The starting design is a helical minibinder of 85 residues that sits against a mostly helical patch of N-(5'-phosphoribosyl)anthranilate isomerase from Campylobacter. All structures and effects described here are predictions from a structural model, plausible but not verified by measurement.

Target sequence: MLKLKICGIKDEKNAKDLAFLNIDFFGLIFAKSPRRVSLEQARNLSAIFHEKDKKVVGVFVDENLEQILRCIKEAKLDGIQIYRTITKEEFEILKVQNVFVWQVISVENSLDLKSEIFANLVLFDAKGILKGGNGISFDWTLLGSYTKDFILAGGIGLDNVHKAVKTGAKILDLNSKLEDEKGLKDINKIKQILKELKK

Starting design: SDNDTDEEMLELEDQILALIRERFPNKRIAALAIAVLVFTPEKIKRRYLRLYKDGKYDELVRLLNEAGRQMMRDRDRREGRPPSQ

Computed backbone of the complex, before any changes:
């Protein structure tokens, strides 16, 4: 069954409204970003989502192991999404903490698959100036050669969601295409996506 | 009793992290020791900080190593594995 993730949550009212929807994962960004959260914000947001039995994913770029573990502890993260390469040793420690790992692969013209990926799932995102949140898509026909389960991110919105489903992704990661003018998640746009997906 | 500030405790933790990287050349064991330090309850963590402040580095390293081994034994029990001999 297709699962959904909404990334870049930073507002408690927004989180309360979203937690009632048929969404499986919610992303909190700890890396440098317009949507970055503090540890205090992350604790409050995580509590809101956990009250409704939702999974909370921490988003990291180049943070070291101790920084990541502190965020996991303080915000009670269920998993992480990370752009730098996770090492075997780091993956083993995250497994000890019962935290799943999503390894980001940024895509431009080809899949740049590393020989060893230490993660539960790969997340394919469009390569842009920022690490995530660029609002652009890559050529999804490139995914035809990838035979494992994966997460698809990058520029998914109402205009391309059915094409995103056809990629066979197990999780669709939604962010900037579903925001209002203030950068908050637009509940009505998200409900429209859920209706299109019959969720 | 000690009233170390949160900032002072974080500075001491950073110094202990450097000690871990120096004394634990095996990356797996070092990563376990880092996880121990992060997840240790404050009362026990204060003991680690005191050992470091007192220059008792060998004792601190031994305690962190044993705590890391215990963490792995607890995971093995959770997954139904026999304890290591």
């Amino acid at each position: 069954m297709l699962k959904l993730k909404i990334c870049g949550i930073k507002d408690e009212k927004n989180a309360k409204d979203l937690a009632f929807l048929n969404i499986d994962f919610f992303g909190l960004i700890f890396a440098k970003s317009p949507r970055r959260v503090s540890l205090e914000q992350a604790r409050n947001l995580s509590a809101i989502f956990h009250e409704k039995d939702k999974k909370v994913v921490g988003v990291f770029v180049d943070e070291n192991l101790e920084q990541i573990l502190r965020c996991i502890k303080e915000a009670k993260l269920d998993g992480i999404q990370i752009y730098r390469t996770i090492t075997k040793e780091e993956f083993e420690i995250l497994k000890v903490q019962n935290v799943f790992v999503w390894q980001v692969i940024s895509v431009e013209n080809s899949l740049d698959l590393k020989s060893e990926i230490f993660a539960n799932l790969v997340l394919f995102d469009a390569k842009g100036i920022l690490k995530g949140g660029n609002g652009i898509s890559f050529d999804w026909t490139l995914l035809g050669s990838y035979t494992k389960d994966f997460i698809l991110a990058g520029g998914i919105g109402l205009d391309n969601v059915h094409k995103a489903v056809k990629t066979g992704a197990k999780i669709l990661d939604l962010n900037s295409k579903l925001e209002d003018e203030k950068g908050l998640k637009d509940i009505n746009k998200i409900k429209q996506i859920l209706k299109e997906l019959k969720k | 009793s000690d009233n170390d500030t949160d900032e002072e405790m974080l500075e001491l933790e950073d110094q202990i992290l450097a000690l871990i990287r120096e004394r634990f050349p095996n990356k797996r064991i070092a990563a376990l020791a880092i996880a121990v330090l992060v997840f240790t309850p404050e009362k026990i963590k204060r003991r680690y900080l005191r050992l470091y402040k007192d220059g008792k580095y060998d004792e601190l390293v031994r305690l962190l190593n044993e705590a890391g081994r215990q963490m792995m034994r607890d995971r093995d029990r959770r997954e139904g594995r026999p304890p290591s001999q």

Helix 2 of the binder forms the middle of the interface, laying Ala31, Leu32, Ile34, Val38 and Phe39 across a surface that includes the target's Glu66, Leu69 and Ile93. Helix 1 forms salt bridges with the target's Glu66 and Arg70, and helix 4 rests on its Val96.

With valine 38 mutated to aspartate, the binder is predicted to bind the target less tightly. The valine lies against the target's Leu69 and Arg70 and makes a backbone hydrogen bond to its Lys73. The mutant cannot be placed reliably on the target, plausibly because a carboxylate is costly to bury beside a leucine.

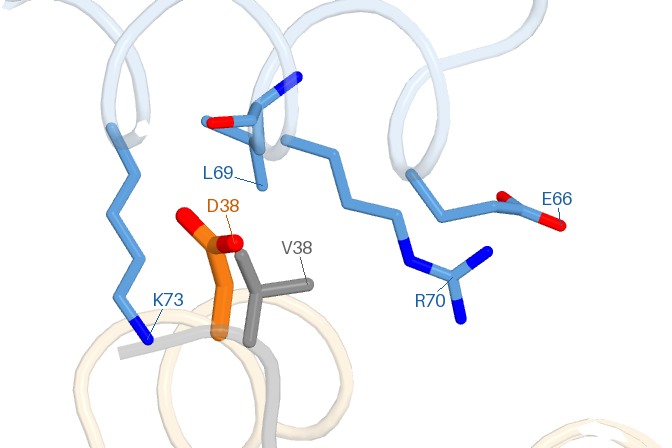
Valine 38 (gray) to aspartate (orange), laid onto the earlier design's pose, with target residues Glu66, Leu69, Arg70 and Lys73 (blue). Here and below, any dashes link polar atoms that lie close in one sampled model; the text goes by what most predictions agree on, which may be fewer bonds.

With isoleucine 34 changed to leucine, the modelled binder underperforms the working design, which is still the starting sequence. Isoleucine rests on the target's Glu66, whereas the mutant has no well-defined binding position. The two side chains are isomers, so the difference probably lies in where they branch.

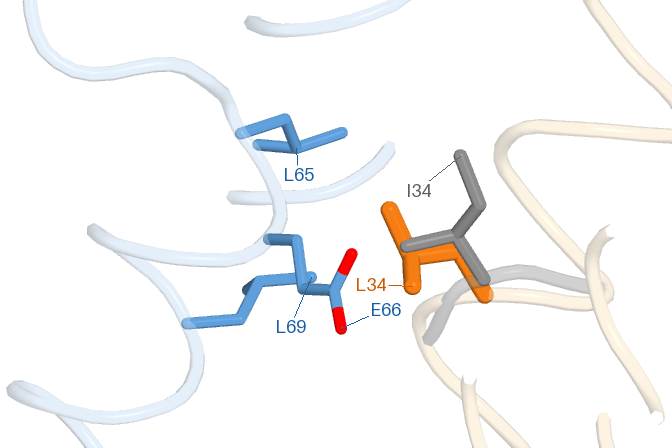
Isoleucine 34 to leucine, with target residues Leu65, Glu66 and Leu69.

When alanine 31 is mutated to lysine, binding is expected to be reduced. The alanine's methyl group meets the target's Ile93, and with lysine the model finds no convincing complex. A long, charged side chain seems poorly suited to this close, nonpolar contact.

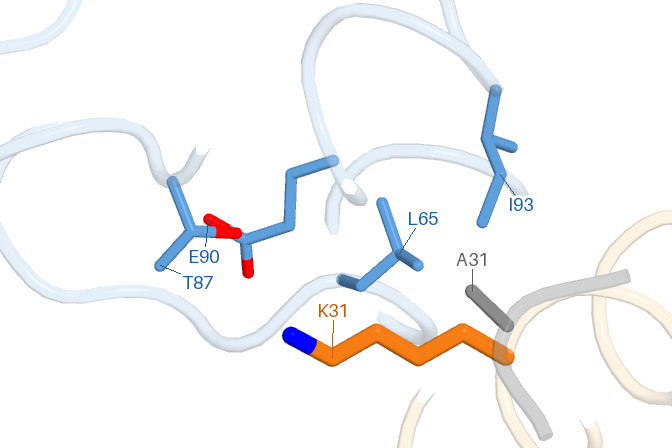
Alanine 31 to lysine, with target residues Leu65, Thr87, Glu90 and Ile93.

Alanine 35 to phenylalanine gives a worse predicted binder. The alanine only grazes the target's Leu69, Ile93 and Gln97, which might suggest space to fill. Yet the mutant's placement is uncertain, so the gap may be too small for an aromatic ring.

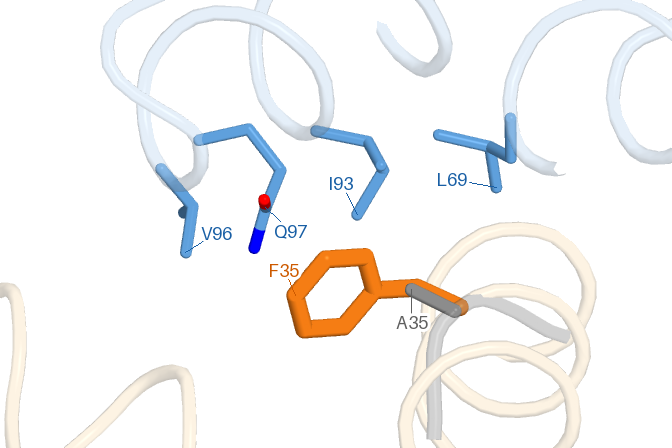
Alanine 35 to phenylalanine, with target residues Leu69, Ile93, Val96 and Gln97.

Mutating phenylalanine 39 to asparagine weakens the computed affinity. The ring spans the target's Leu69, Lys73 and Gln97, and without it no dependable binding arrangement emerges. A short, polar amide presumably cannot replace that broad hydrophobic surface.

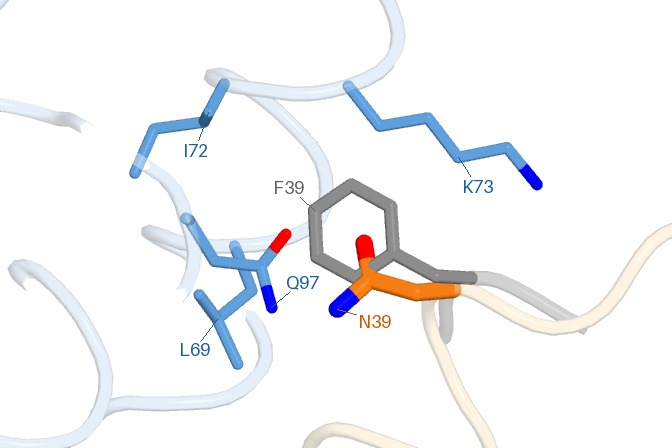
Phenylalanine 39 to asparagine, laid onto the earlier design's pose, with target residues Leu69, Ile72, Lys73 and Gln97.

With arginine 75 mutated to tyrosine, the binder is predicted to bind far more tightly. On helix 4, the arginine touches the target's Val96, while tyrosine covers both Val96 and Lys95. The ring probably suits the lysine's hydrocarbon stem without bringing a positive charge near it. Elsewhere, binder Arg28 gains a salt bridge with target Glu92, and binder Phe39 reaches target Ile72. This mutant becomes the working design.

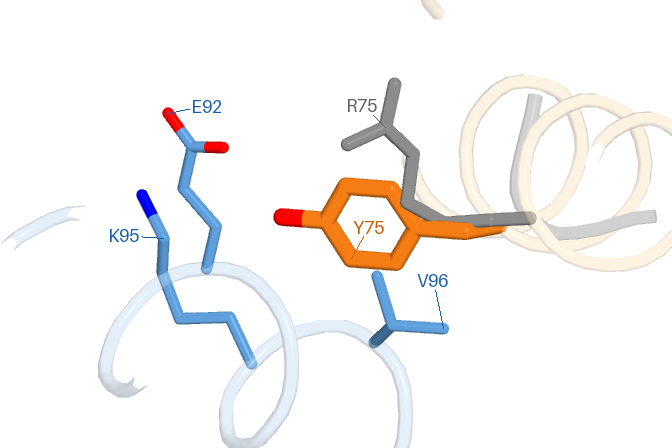
Arginine 75 to tyrosine, with target residues Glu92, Lys95 and Val96.

With arginine 78 changed to valine, the modelled binder falls short of the new working design. The arginine donates hydrogen bonds to the target's backbone at Lys95 and Val96. Valine's short side chain has no donor and keeps no lasting contact. Binder Ala35 now settles against target Ile93, but this evidently does not compensate.

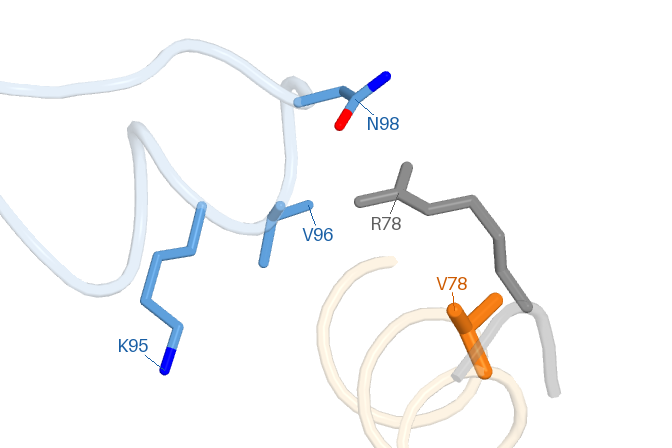
Arginine 78 to valine, with target residues Lys95, Val96 and Asn98.

When alanine 31 is mutated to isoleucine, predicted binding is reduced. Isoleucine keeps the contact with the target's Ile93 and adds its Leu65 and Glu89, but binder Lys27 loses its hold on that glutamate. As with lysine at position 31, extra bulk may keep helix 2 from seating properly.

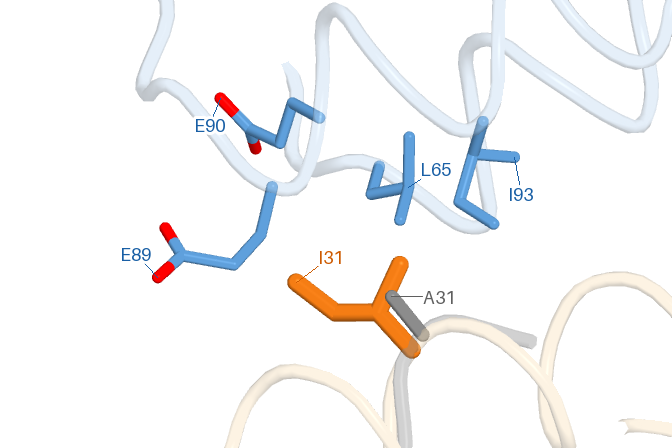
Alanine 31 to isoleucine, with target residues Leu65, Glu89, Glu90 and Ile93.

Valine 38 to aspartate, now in the design carrying Tyr75, gives a far worse predicted binder. Here the valine nestles against the target's Leu69, Arg70 and Lys73, and the mutant again cannot be positioned with confidence. The nearby positive charges might seem to invite an acid, but this position probably meets the nonpolar stems of those side chains.

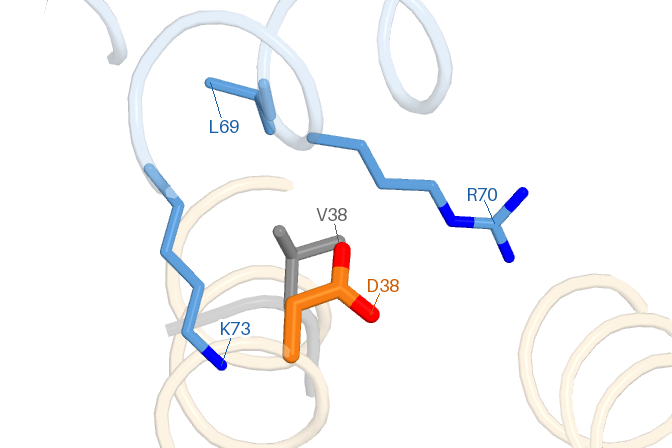
Valine 38 to aspartate, laid onto the earlier design's pose, with target residues Leu69, Arg70 and Lys73.

Mutating leucine 17 to valine greatly improves the computed affinity. Both side chains lie against the target's Glu66, and the new contacts arise elsewhere on helix 1, where binder Leu10 and Glu13 now press against target Arg70. The shorter side chain may let the helix sit closer, even though binder Asp14 comes near the like charge of target Glu66. Val17 joins Tyr75 in the working design.

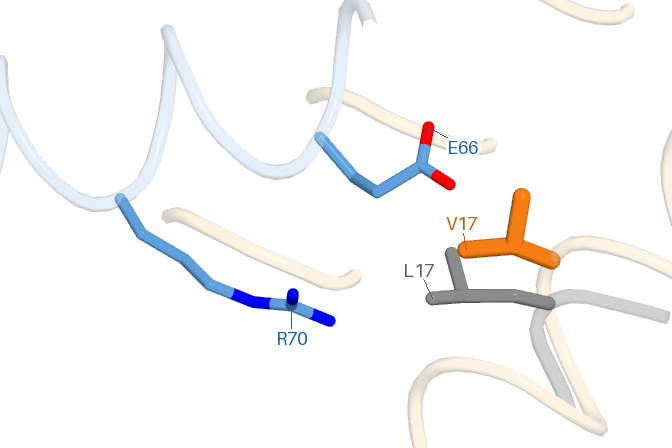
Leucine 17 to valine, with target residues Glu66 and Arg70.

With alanine 31 changed to isoleucine in this new background, the modelled binder underperforms the working design. Isoleucine again extends the contact from the target's Ile93 to its Leu65 and Glu89. Binder Arg28 gains packing against target Glu92, but binder Ile34 parts from target Leu65. In both backgrounds, then, the larger residue's contacts come with a loss for a neighbour.

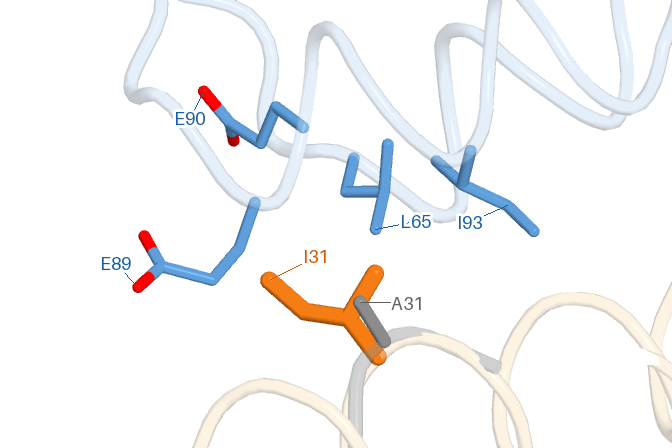
Alanine 31 to isoleucine, shown beside the target's Leu65, Glu89, Glu90 and Ile93.

When methionine 72 is mutated to tyrosine, binding is expected to be reduced. The flexible methionine reaches from helix 4 to the target's Val96, whereas tyrosine finds no stable contact, perhaps because its rigid ring cannot follow the same path. Binder Glu13 also loses its packing against target Arg70.

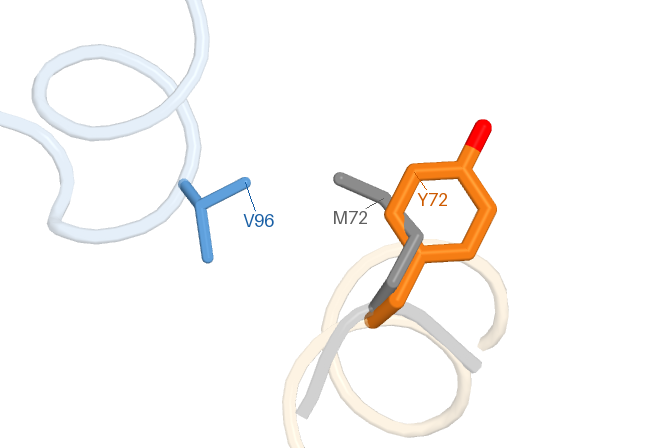
Methionine 72 to tyrosine, with target residue Val96.

Aspartate 14 to serine gives a worse binder in the model. The aspartate lies near the target's negative Glu66, but it also forms a salt bridge with the target's Arg70. Serine engages neither, and binder Glu13 stops packing against that arginine. The attraction is apparently worth more than the repulsion costs.

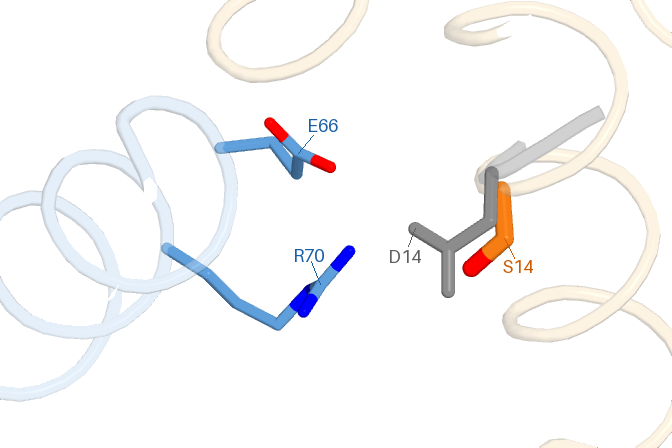
Aspartate 14 to serine, with target residues Glu66 and Arg70.

Mutating leucine 32 to alanine improves the predicted affinity. Leucine bears on the target's Ile93, which alanine only brushes. In exchange, binder Met72 gains contact with the target's Glu92 and Ile93, and binder Arg28 lies against that same glutamate. Removing bulk may allow helices 2 and 4 to fit the target better together. Ala32 is carried into the working design.

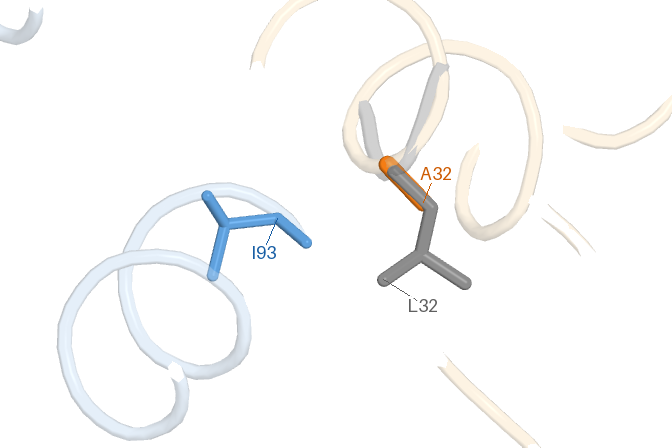
Leucine 32 to alanine, with target residue Ile93.

With glutamate 13 mutated to phenylalanine, the binder is predicted to bind less tightly. A salt bridge with the target's Arg70 gives way to a ring lying against its Glu66 and Arg70. Binder Val38 trades packing against target Glu66 for Lys73, and binder Phe39 loses target Ile72. The added nonpolar contact seems not to repay the lost charge pair and the disturbance to helix 2.

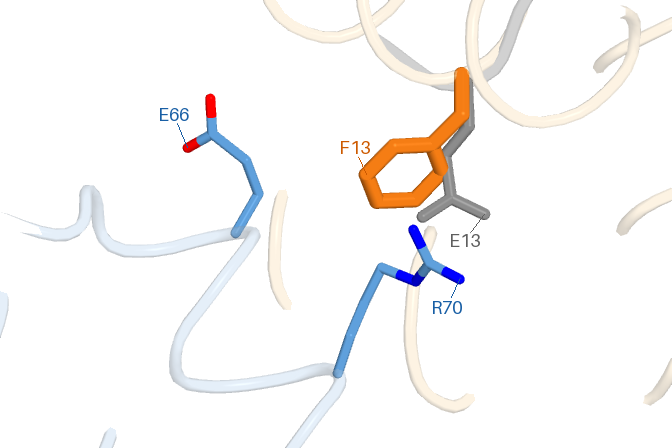
Glutamate 13 to phenylalanine, with target residues Glu66 and Arg70.

The best design overall combines arginine 75 to tyrosine, leucine 17 to valine and leucine 32 to alanine. Its interface is modelled with confidence, and it is predicted to bind far better than the starting design.

Final design: SDNDTDEEMLELEDQIVALIRERFPNKRIAAAAIAVLVFTPEKIKRRYLRLYKDGKYDELVRLLNEAGRQMMRDYDRREGRPPSQ

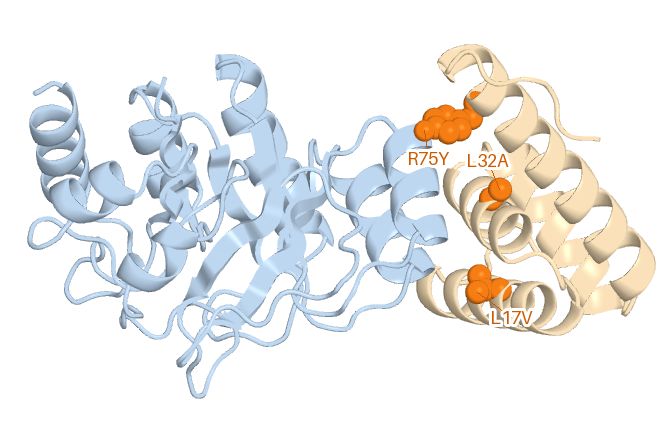
The final complex, with the target in pale blue, the binder in pale orange and the side chains that differ from the start as orange spheres.

Against this target, the predictions favor a closely fitted nonpolar centre on binder helix 2, with branched Ile34 and Val38 and aromatic Phe39 covering the target helix that runs through Leu65 and Lys73. Near the target's Ile93 they favor small side chains, with alanine preferred at binder positions 31, 32 and 35. On helix 1, a compact Val17 suits the target's Glu66, while acidic Glu13 and Asp14 pair with the target's Arg70. Helix 4 does best with flexible Met72 and aromatic Tyr75 around the target's Val96, and with Arg78 donating hydrogen bonds to the target backbone there.

The predictions argue against charged or polar replacements in the nonpolar centre, altered branching at binder position 34, a ring at position 72, and the loss of the flanking salt bridges and hydrogen bonds. They also discourage adding bulk simply to touch more of the target, since a side chain that gains contacts of its own can cost its neighbours theirs.